# Mutating a minibinder against a DUF3368 domain

The target is a bacterial DUF3368 domain-containing protein.

Target sequence: MLLVADTGPLIALASIGQLTLLHQLYGTVLVPTTVHREVLAGGSRVLGLTAYRQADWLEVVEVGAIDPALLALLDEGEASVIALARQRQADVLLIDEQKARKIARTLYGLKVIGSVRVLLEAKRLGLLPSAKAAITTMRDQGYYLHDTIVEYALREAGETNEES

Starting binder: GKLTKEEKEELKKLLKKWAKKIEKVIKKIDKVAKEIGKIGGDPIDFRENFVKSEFSEDYEGDGTPEEDLELLKEIYEKLKKLLKELEKQ

The two are predicted to dock like this:
Amino acid sequence: MLLVADTGPLIALASIGQLTLLHQLYGTVLVPTTVHREVLAGGSRVLGLTAYRQADWLEVVEVGAIDPALLALLDEGEASVIALARQRQADVLLIDEQKARKIARTLYGLKVIGSVRVLLEAKRLGLLPSAKAAITTMRDQGYYLHDTIVEYALREAGETNEES
Amino acid sequence: GKLTKEEKEELKKLLKKWAKKIEKVIKKIDKVAKEIGKIGGDPIDFRENFVKSEFSEDYEGDGTPEEDLELLKEIYEKLKKLLKELEKQ
Repeated sequence: MLLVADTGPLIALASIGQLTLLHQLYGTVLVPTTVHREVLAGGSRVLGLTAYRQADWLEVVEVGAIDPALLALLDEGEASVIALARQRQADVLLIDEQKARKIARTLYGLKVIGSVRVLLEAKRLGLLPSAKAAITTMRDQGYYLHDTIVEYALREAGETNEES
Repeated sequence: GKLTKEEKEELKKLLKKWAKKIEKVIKKIDKVAKEIGKIGGDPIDFRENFVKSEFSEDYEGDGTPEEDLELLKEIYEKLKKLLKELEKQ
């Protein structure tokens, strides 16, 4: 399976020590050079930057020409993720930002997952003991996840208060 | 960079196609939200039903139908603005 990853999810998963879930679940993980630079530009403020730098299974890829219309709608990182996914015929994109997700799905018909989906799949396969704990840690570190997505995830994972 | 006449016409065609796609999705969301409102549904139930019935299991709407519509309308208006700017050239 071929996945293209955006900056936010890479930082979020790395910051909770779970970046390797991407390799375990999806195999080949591509990172546009723009996204790679964005992660590195976070510097010491990115918890888990060491884990990101050590992830030699990430393939950093330079993206060709990007549609000017796409760059008018999205920042270069997000536009690069979509462009690379098209150029490489990726099976799935990993994006948390709402506008980029809607553009990828609605205009390009691409399959998009978020960081929460990664945690749910890891829990379902026994790679992660609790999706709730991982989500809570992400949010405690300041990573934004919409309440509705979290509520849906906890219901799917069977980790609501009514499920214990 | 500068767009050739051919590139400019291809871009206009793409923007028009995209605007049509977004308009269709806006109408579908509005229709489904209206139907769910009739049965007293909540946003979480709307999202699950909407994903399963209209788009796919992996479509994760990012909020209420109203929030989804607002974001899609913003994208639609941006596409129309880009088209208008290209037609001035």

All structures and binding changes here are computed predictions, not measurements.

## 1. Binder positions 60 and 62

Is predicted binding worse or better with glutamate 60 to serine and aspartate 62 to leucine?

Worse, most likely, so the starting binder remains the parent sequence, on which new variants are built. These loop acids form salt bridges with the target's Arg101, Lys102 and Arg117. Ser60 instead hydrogen-bonds to target Arg105, while Leu62 reaches His146 and Ile149. Neutral replacements probably suit this positively charged patch less well.

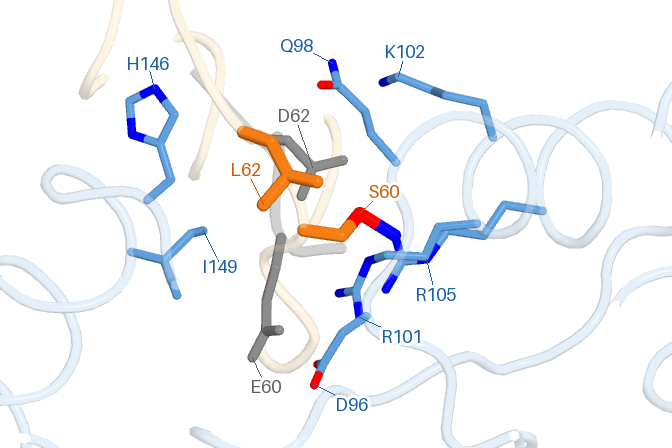
Glutamate 60 to serine and aspartate 62 to leucine (old side chains gray, new orange), with target Arg101, Lys102 and Arg105 in blue. Only one of the repeated predictions is pictured each time, with dashes for its possible hydrogen bonds; some don't hold up in repeat predictions, and the text doesn't count them.

## 2. Binder positions 58, 67 and 75

Could aspartate 58 to glutamate, glutamate 67 to glutamine and isoleucine 75 to valine cost the binder some grip?

Yes, the predicted grip loosens. Position 58 loses its backbone hydrogen bond to target Arg105. Gln67 keeps the bond to target His146, and Val75 still meets Lys99 and Ile103, adding Leu73. The lost bond is a plausible but unisolated cause.

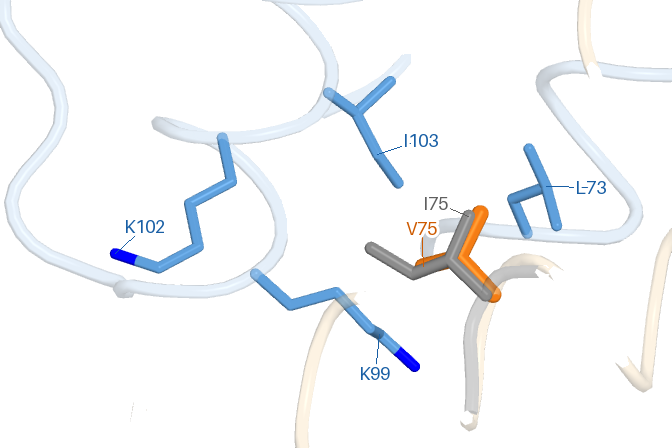
Isoleucine 75 to valine, with target Leu73, Lys99 and Ile103.

## 3. Binder positions 67 and 75

What is the expected outcome of glutamate 67 to tryptophan with isoleucine 75 to valine?

Binding is likely impaired relative to the parent sequence. The parent's Glu67 hydrogen-bonds to target His146, and its Ile75 rests against Lys99 and Ile103. The variant cannot be placed reliably, so contacts offer no explanation.

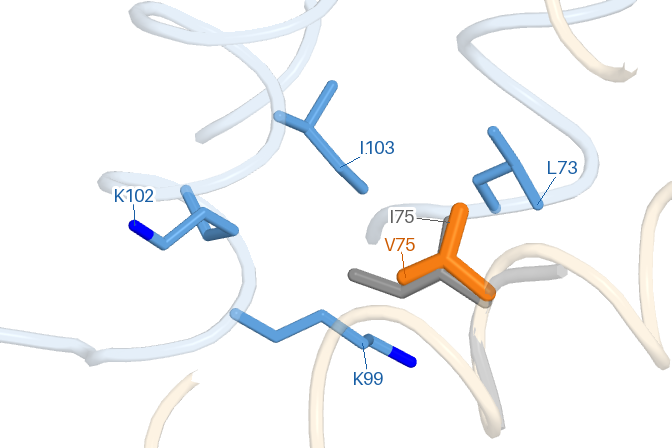
Isoleucine 75 to valine, near target Lys99, Lys102 and Ile103.

## 4. Binder positions 22 and 44

Are isoleucine 22 to methionine and isoleucine 44 to aspartate expected to enhance or reduce affinity?

They are expected to reduce it. Met22 keeps target Leu107 and adds Thr106, but the binder's Lys21 and Val25 lose their original contacts there. Asp44 gives up the packing against target Glu151 and Arg155. Either disturbance could matter.

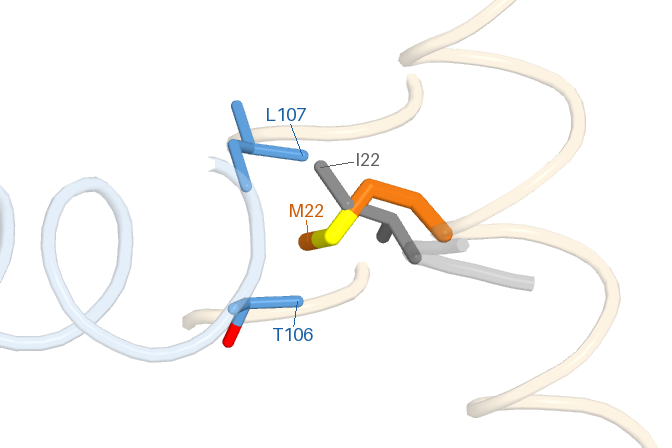
Isoleucine 22 to methionine, with target Thr106 and Leu107.

## 5. Binder positions 62 and 67

Does modelled binding get worse or better with aspartate 62 to asparagine and glutamate 67 to aspartate?

Worse, most likely. Asn62 trades salt bridges with target Arg101 and Lys102 for backbone bonds to Tyr144 and His146. The shorter Asp67 loses its bond to target His146. As with leucine at 62, losing the charge may contribute.

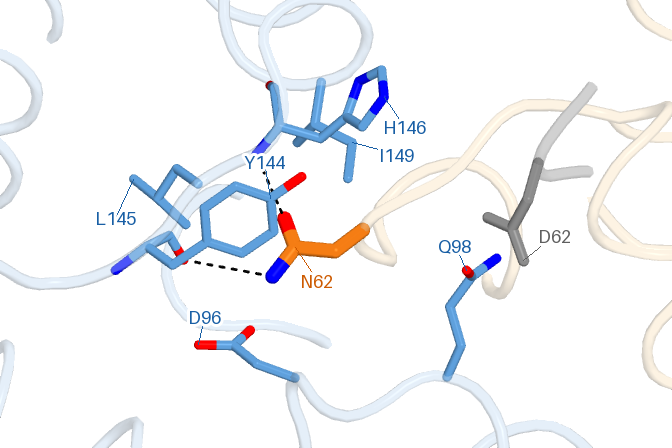
Aspartate 62 to asparagine, the old binder overlaid on the new pose, with target Tyr144, Leu145 and His146.

## 6. Binder positions 60 and 79

Could glutamate 60 to glycine and leucine 79 to methionine weaken the binder's hold?

Yes, the hold is predicted to weaken. Glycine has no side chain to pair with target Arg101 and Arg117, whereas Met79 preserves the packing against Leu73. The missing acid is the likelier culprit.

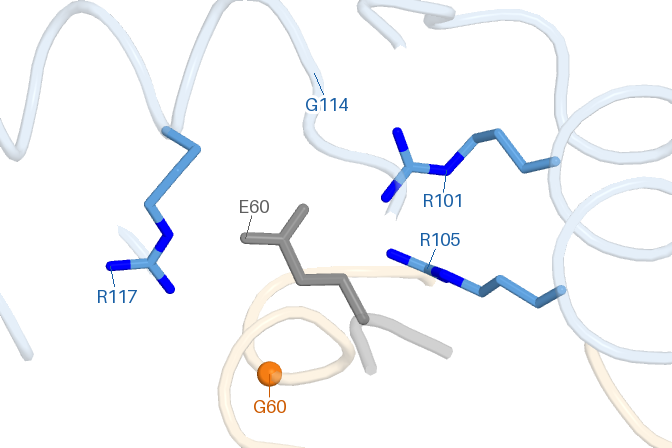
Glutamate 60 to glycine, with target Arg101 and Arg117.

## 7. Binder positions 44 and 75

How should isoleucine 44 to valine with isoleucine 75 to tryptophan compare with the parent sequence?

Binding is likely to be severely impaired. The parent's Ile44 lies against target Glu151 and Arg155, and its Ile75 against Lys99 and Ile103. Tryptophan may be too bulky there, but without a trustworthy pose this is conjecture.

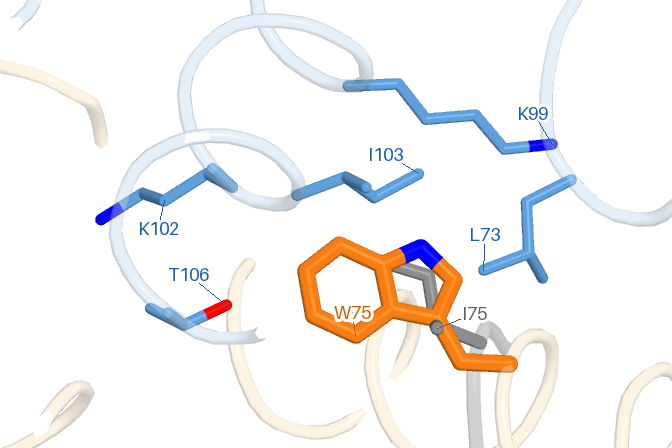
Isoleucine 75 to tryptophan, with target Leu73, Lys99 and Ile103.

## 8. Binder positions 25 and 56

Should valine 25 to tyrosine and serine 56 to asparagine raise or lower affinity?

They are expected to raise it, and this variant becomes the parent sequence. Tyr25, in the first helix, meets target Thr106 as valine does, and its ring may cover more surface. Position 56 has no stable contact either way. The binder's Asp42 also gains a salt bridge with target Arg155, so the credit is uncertain.

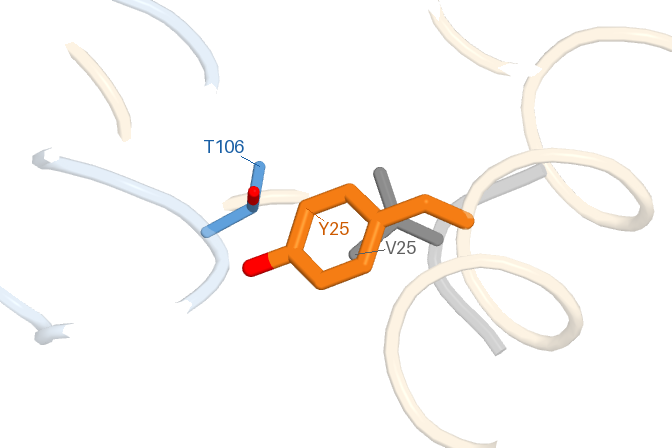
Valine 25 to tyrosine, with target Thr106.

## 9. Binder positions 15 and 82

Will predicted binding be worse or better with leucine 15 to threonine and leucine 82 to asparagine?

Much worse, most likely. Leu15 grazes target Ala69 and Leu82 rests on Ala72; neither polar replacement keeps contact. The binder shifts, and its Trp18 leaves target Ala69, Leu73 and Leu107. The leucines may hold the helices against this hydrophobic patch.

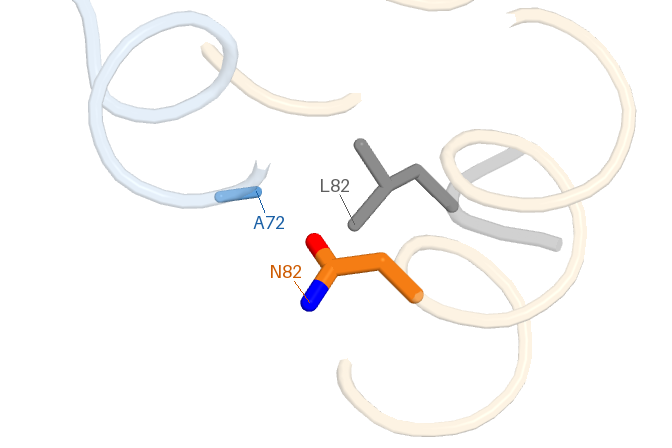
Leucine 82 to asparagine, with target Ala72.

## 10. Binder positions 44, 60 and 63

Might isoleucine 44 to asparagine, glutamate 60 to tryptophan and glycine 63 to leucine cost some grip?

Yes, the modelled grip loosens. Asn44 abandons the target helix around Tyr152, and Trp60 loses the salt bridges with Arg101 and Arg117. The binder moves, breaking its salt bridges to target Arg155. Leu63's packing against target Gln98 apparently cannot compensate.

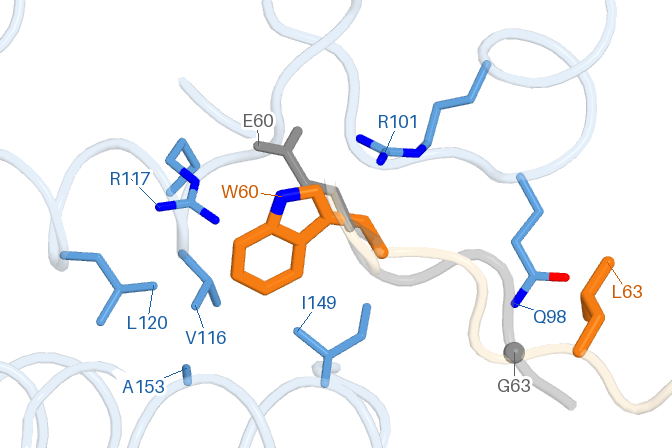
Glutamate 60 to tryptophan and glycine 63 to leucine, with target Gln98, Arg101 and Arg117.

## 11. Binder positions 8 and 78

What binding outcome is expected from lysine 8 to arginine with lysine 78 to glutamate?

It is likely improved, and both mutations enter the parent sequence. Glu78, in the third helix, keeps the packing against target Leu73 and adds a salt bridge with Lys99. Position 8 makes no lasting contact before or after, so the charge reversal beside a target lysine is the more plausible reason.

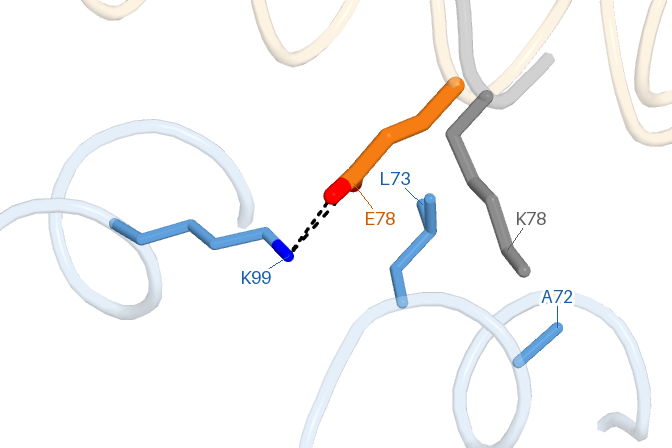
Lysine 78 to glutamate, with target Leu73 and Lys99.

## 12. Binder positions 21, 72 and 79

Are lysine 21 to leucine, leucine 72 to valine and leucine 79 to asparagine expected to enhance or reduce affinity?

They are expected to reduce it sharply. Leu21 and Val72 retain their contacts with target Leu107 and Lys102 respectively, but Asn79 loses Leu73. A polar amide is probably a poor partner for that leucine, though the other mutations may contribute.

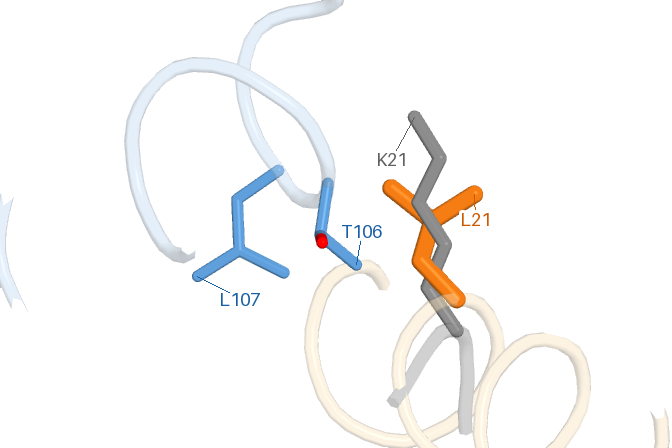
Lysine 21 to leucine, with target Thr106 and Leu107.

## 13. Binder positions 22 and 55

Does predicted binding get worse or better with isoleucine 22 to threonine and phenylalanine 55 to isoleucine?

Far worse, most likely. Ile22 sits against target Leu107, which the smaller, more polar threonine only brushes. Neither residue at 55 contacts the target consistently. Lost hydrophobic packing may explain part of the drop, as might changes within the binder's fold.

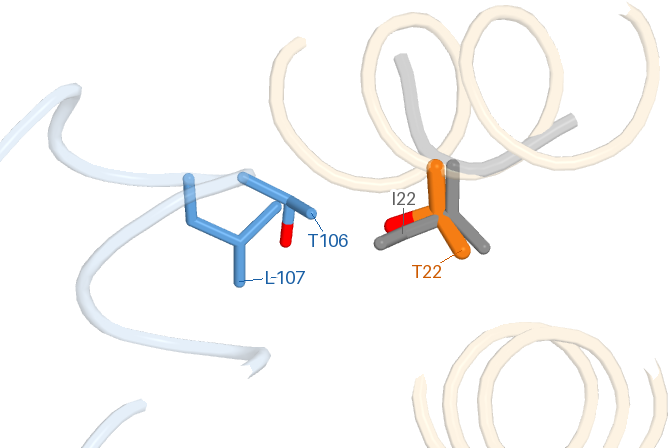
Isoleucine 22 to threonine, with target Thr106 and Leu107.

## 14. Binder positions 18 and 44

Could tryptophan 18 to phenylalanine and isoleucine 44 to lysine loosen the binder's grip?

Yes, it is predicted to loosen. Phe18 keeps target Ala69, Leu107 and Tyr108 but loses Leu73, without adding a side-chain hydrogen bond. Position 44 has no firm contact in this parent or the variant, so the smaller ring may be responsible.

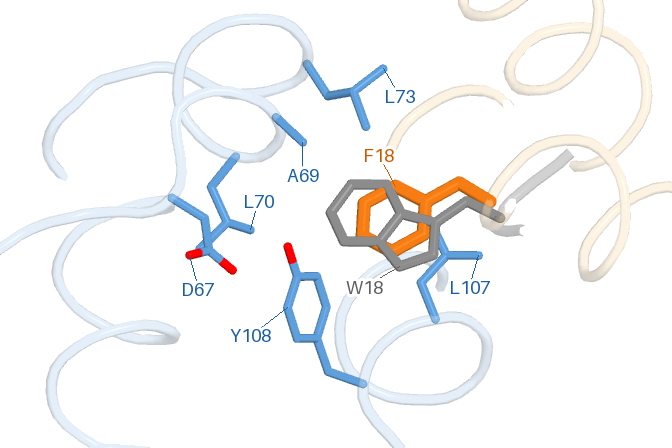
Tryptophan 18 to phenylalanine, with target Ala69, Leu73, Leu107 and Tyr108.

## 15. Binder positions 14 and 57

How are leucine 14 to phenylalanine and glutamate 57 to aspartate expected to fare against the parent sequence?

Binding is likely to be greatly impaired. Phe14 loses leucine's faint contact with target Asp67 and Ala69. In the loop, Asp57 keeps the charge but loses the salt bridge to target Arg105, suggesting that reach matters here.

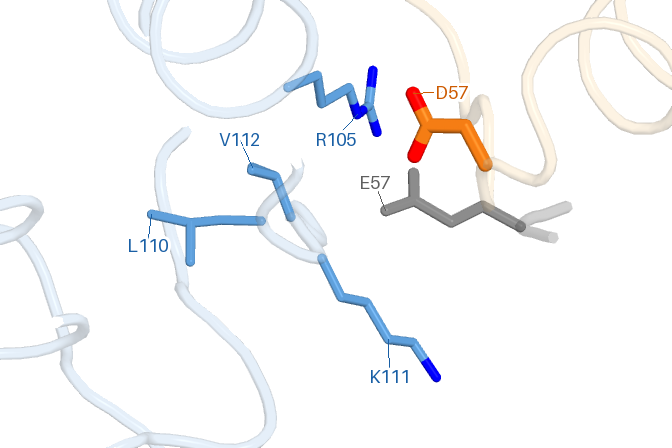
Glutamate 57 to aspartate, with target Arg105 and Lys111.

## 16. Binder positions 26 and 60

Should isoleucine 26 to leucine and glutamate 60 to valine enhance or reduce affinity?

A large reduction is expected. Position 26 has no stable target contact in either form. Val60 nestles against target Val116, Arg117 and Tyr152, but forfeits the Arg117 salt bridge and the hydrogen bond to Gly114's backbone. Packing seems a poor substitute for these polar interactions.

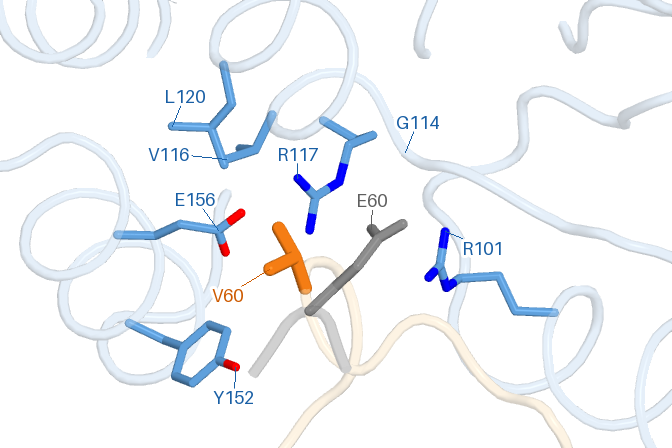
Glutamate 60 to valine, with target Gly114, Val116, Arg117 and Tyr152.

## 17. Binder positions 18, 68 and 71

Is modelled binding worse or better with tryptophan 18 to tyrosine, aspartate 68 to tryptophan and leucine 71 to glutamate?

Most likely neither, and the parent sequence stays. Tyr18 loses target Leu73 but, unlike phenylalanine, hydrogen-bonds to Asp67 and Tyr108. Trp68 drops the salt bridge with target Lys102, while Glu71 forms one, albeit near the like-charged Glu97 of the target. Gains and losses may cancel.

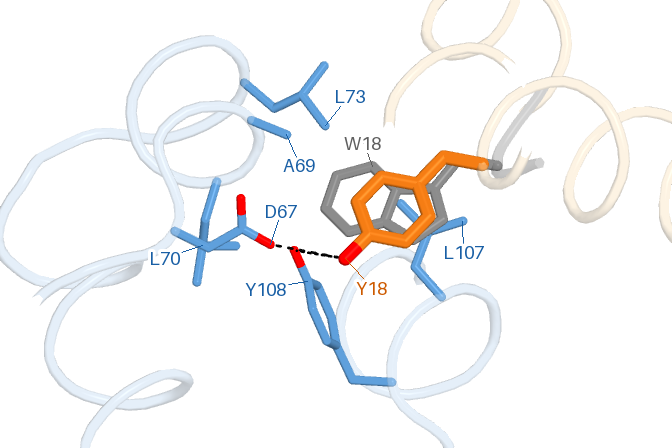
Tryptophan 18 to tyrosine, with target Asp67, Leu73 and Tyr108.

## 18. Binder positions 47, 55 and 57

Could arginine 47 to threonine, phenylalanine 55 to tryptophan and glutamate 57 to glutamine cost the binder some grip?

No, the predicted grip tightens, and the mutations are kept. Thr47 removes a positive charge near target Lys102. Trp55 reaches target Arg105 and Thr106, which phenylalanine does not. Gln57 exchanges the salt bridge to target Arg105 for a hydrogen bond and also bonds to the backbone of Leu110 and Val112, as its long, amide-tipped side chain allows. Each could help, but none is tested alone.

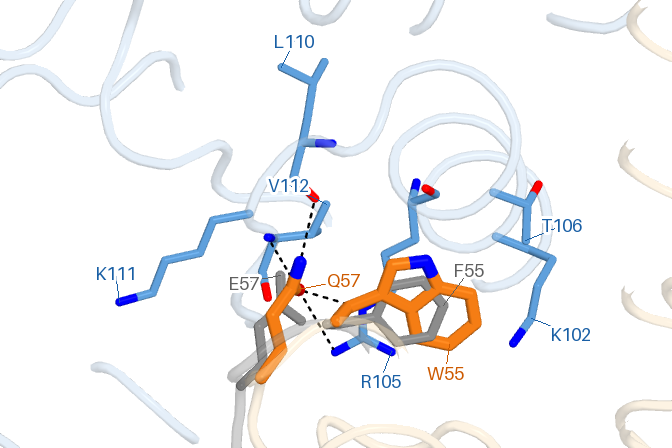
Glutamate 57 to glutamine and phenylalanine 55 to tryptophan, with target Arg105, Thr106, Leu110 and Val112.

## What the target wants

The best design combines the mutations of variants 8, 11 and 18. It has a confidently modelled interface and is predicted to bind far better than the start.

Final binder: GKLTKEEREELKKLLKKWAKKIEKYIKKIDKVAKEIGKIGGDPIDFTENFVKSEWNQDYEGDGTPEEDLELLKEIYEELKKLLKELEKQ

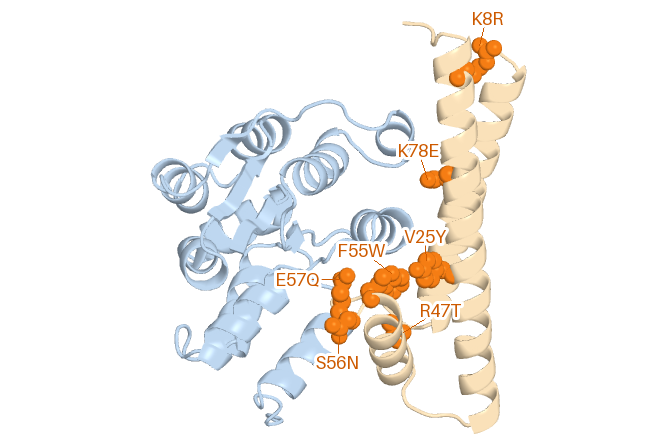
The final complex, with the target pale blue, the binder pale orange and the changed side chains as orange spheres.

Since every variant combines mutations, preferences at single positions are inferences. The predictions favor hydrophobic cover for the target's Ala69, Ala72, Leu73, Leu107 and Tyr108, supplied by the binder's Trp18, Ile22, Leu79 and Leu82. Large aromatic side chains at binder positions 25 and 55 appear to suit target Thr106.

The target's basic surface favors acids: binder Glu60 against Arg117, Glu78 against Lys99, an acid such as Asp68 against Lys102, and Asp62 among the neighboring basic residues. Binder position 57 seems to need a long polar side chain, with glutamine reaching both target Arg105 and nearby backbone.

The predictions argue against neutralizing binder positions 60 and 62, shortening 57, placing small polar residues at 15, 22, 79 or 82, adding bulk at 75, and pointing positive charges toward the target's Lys99 and Lys102.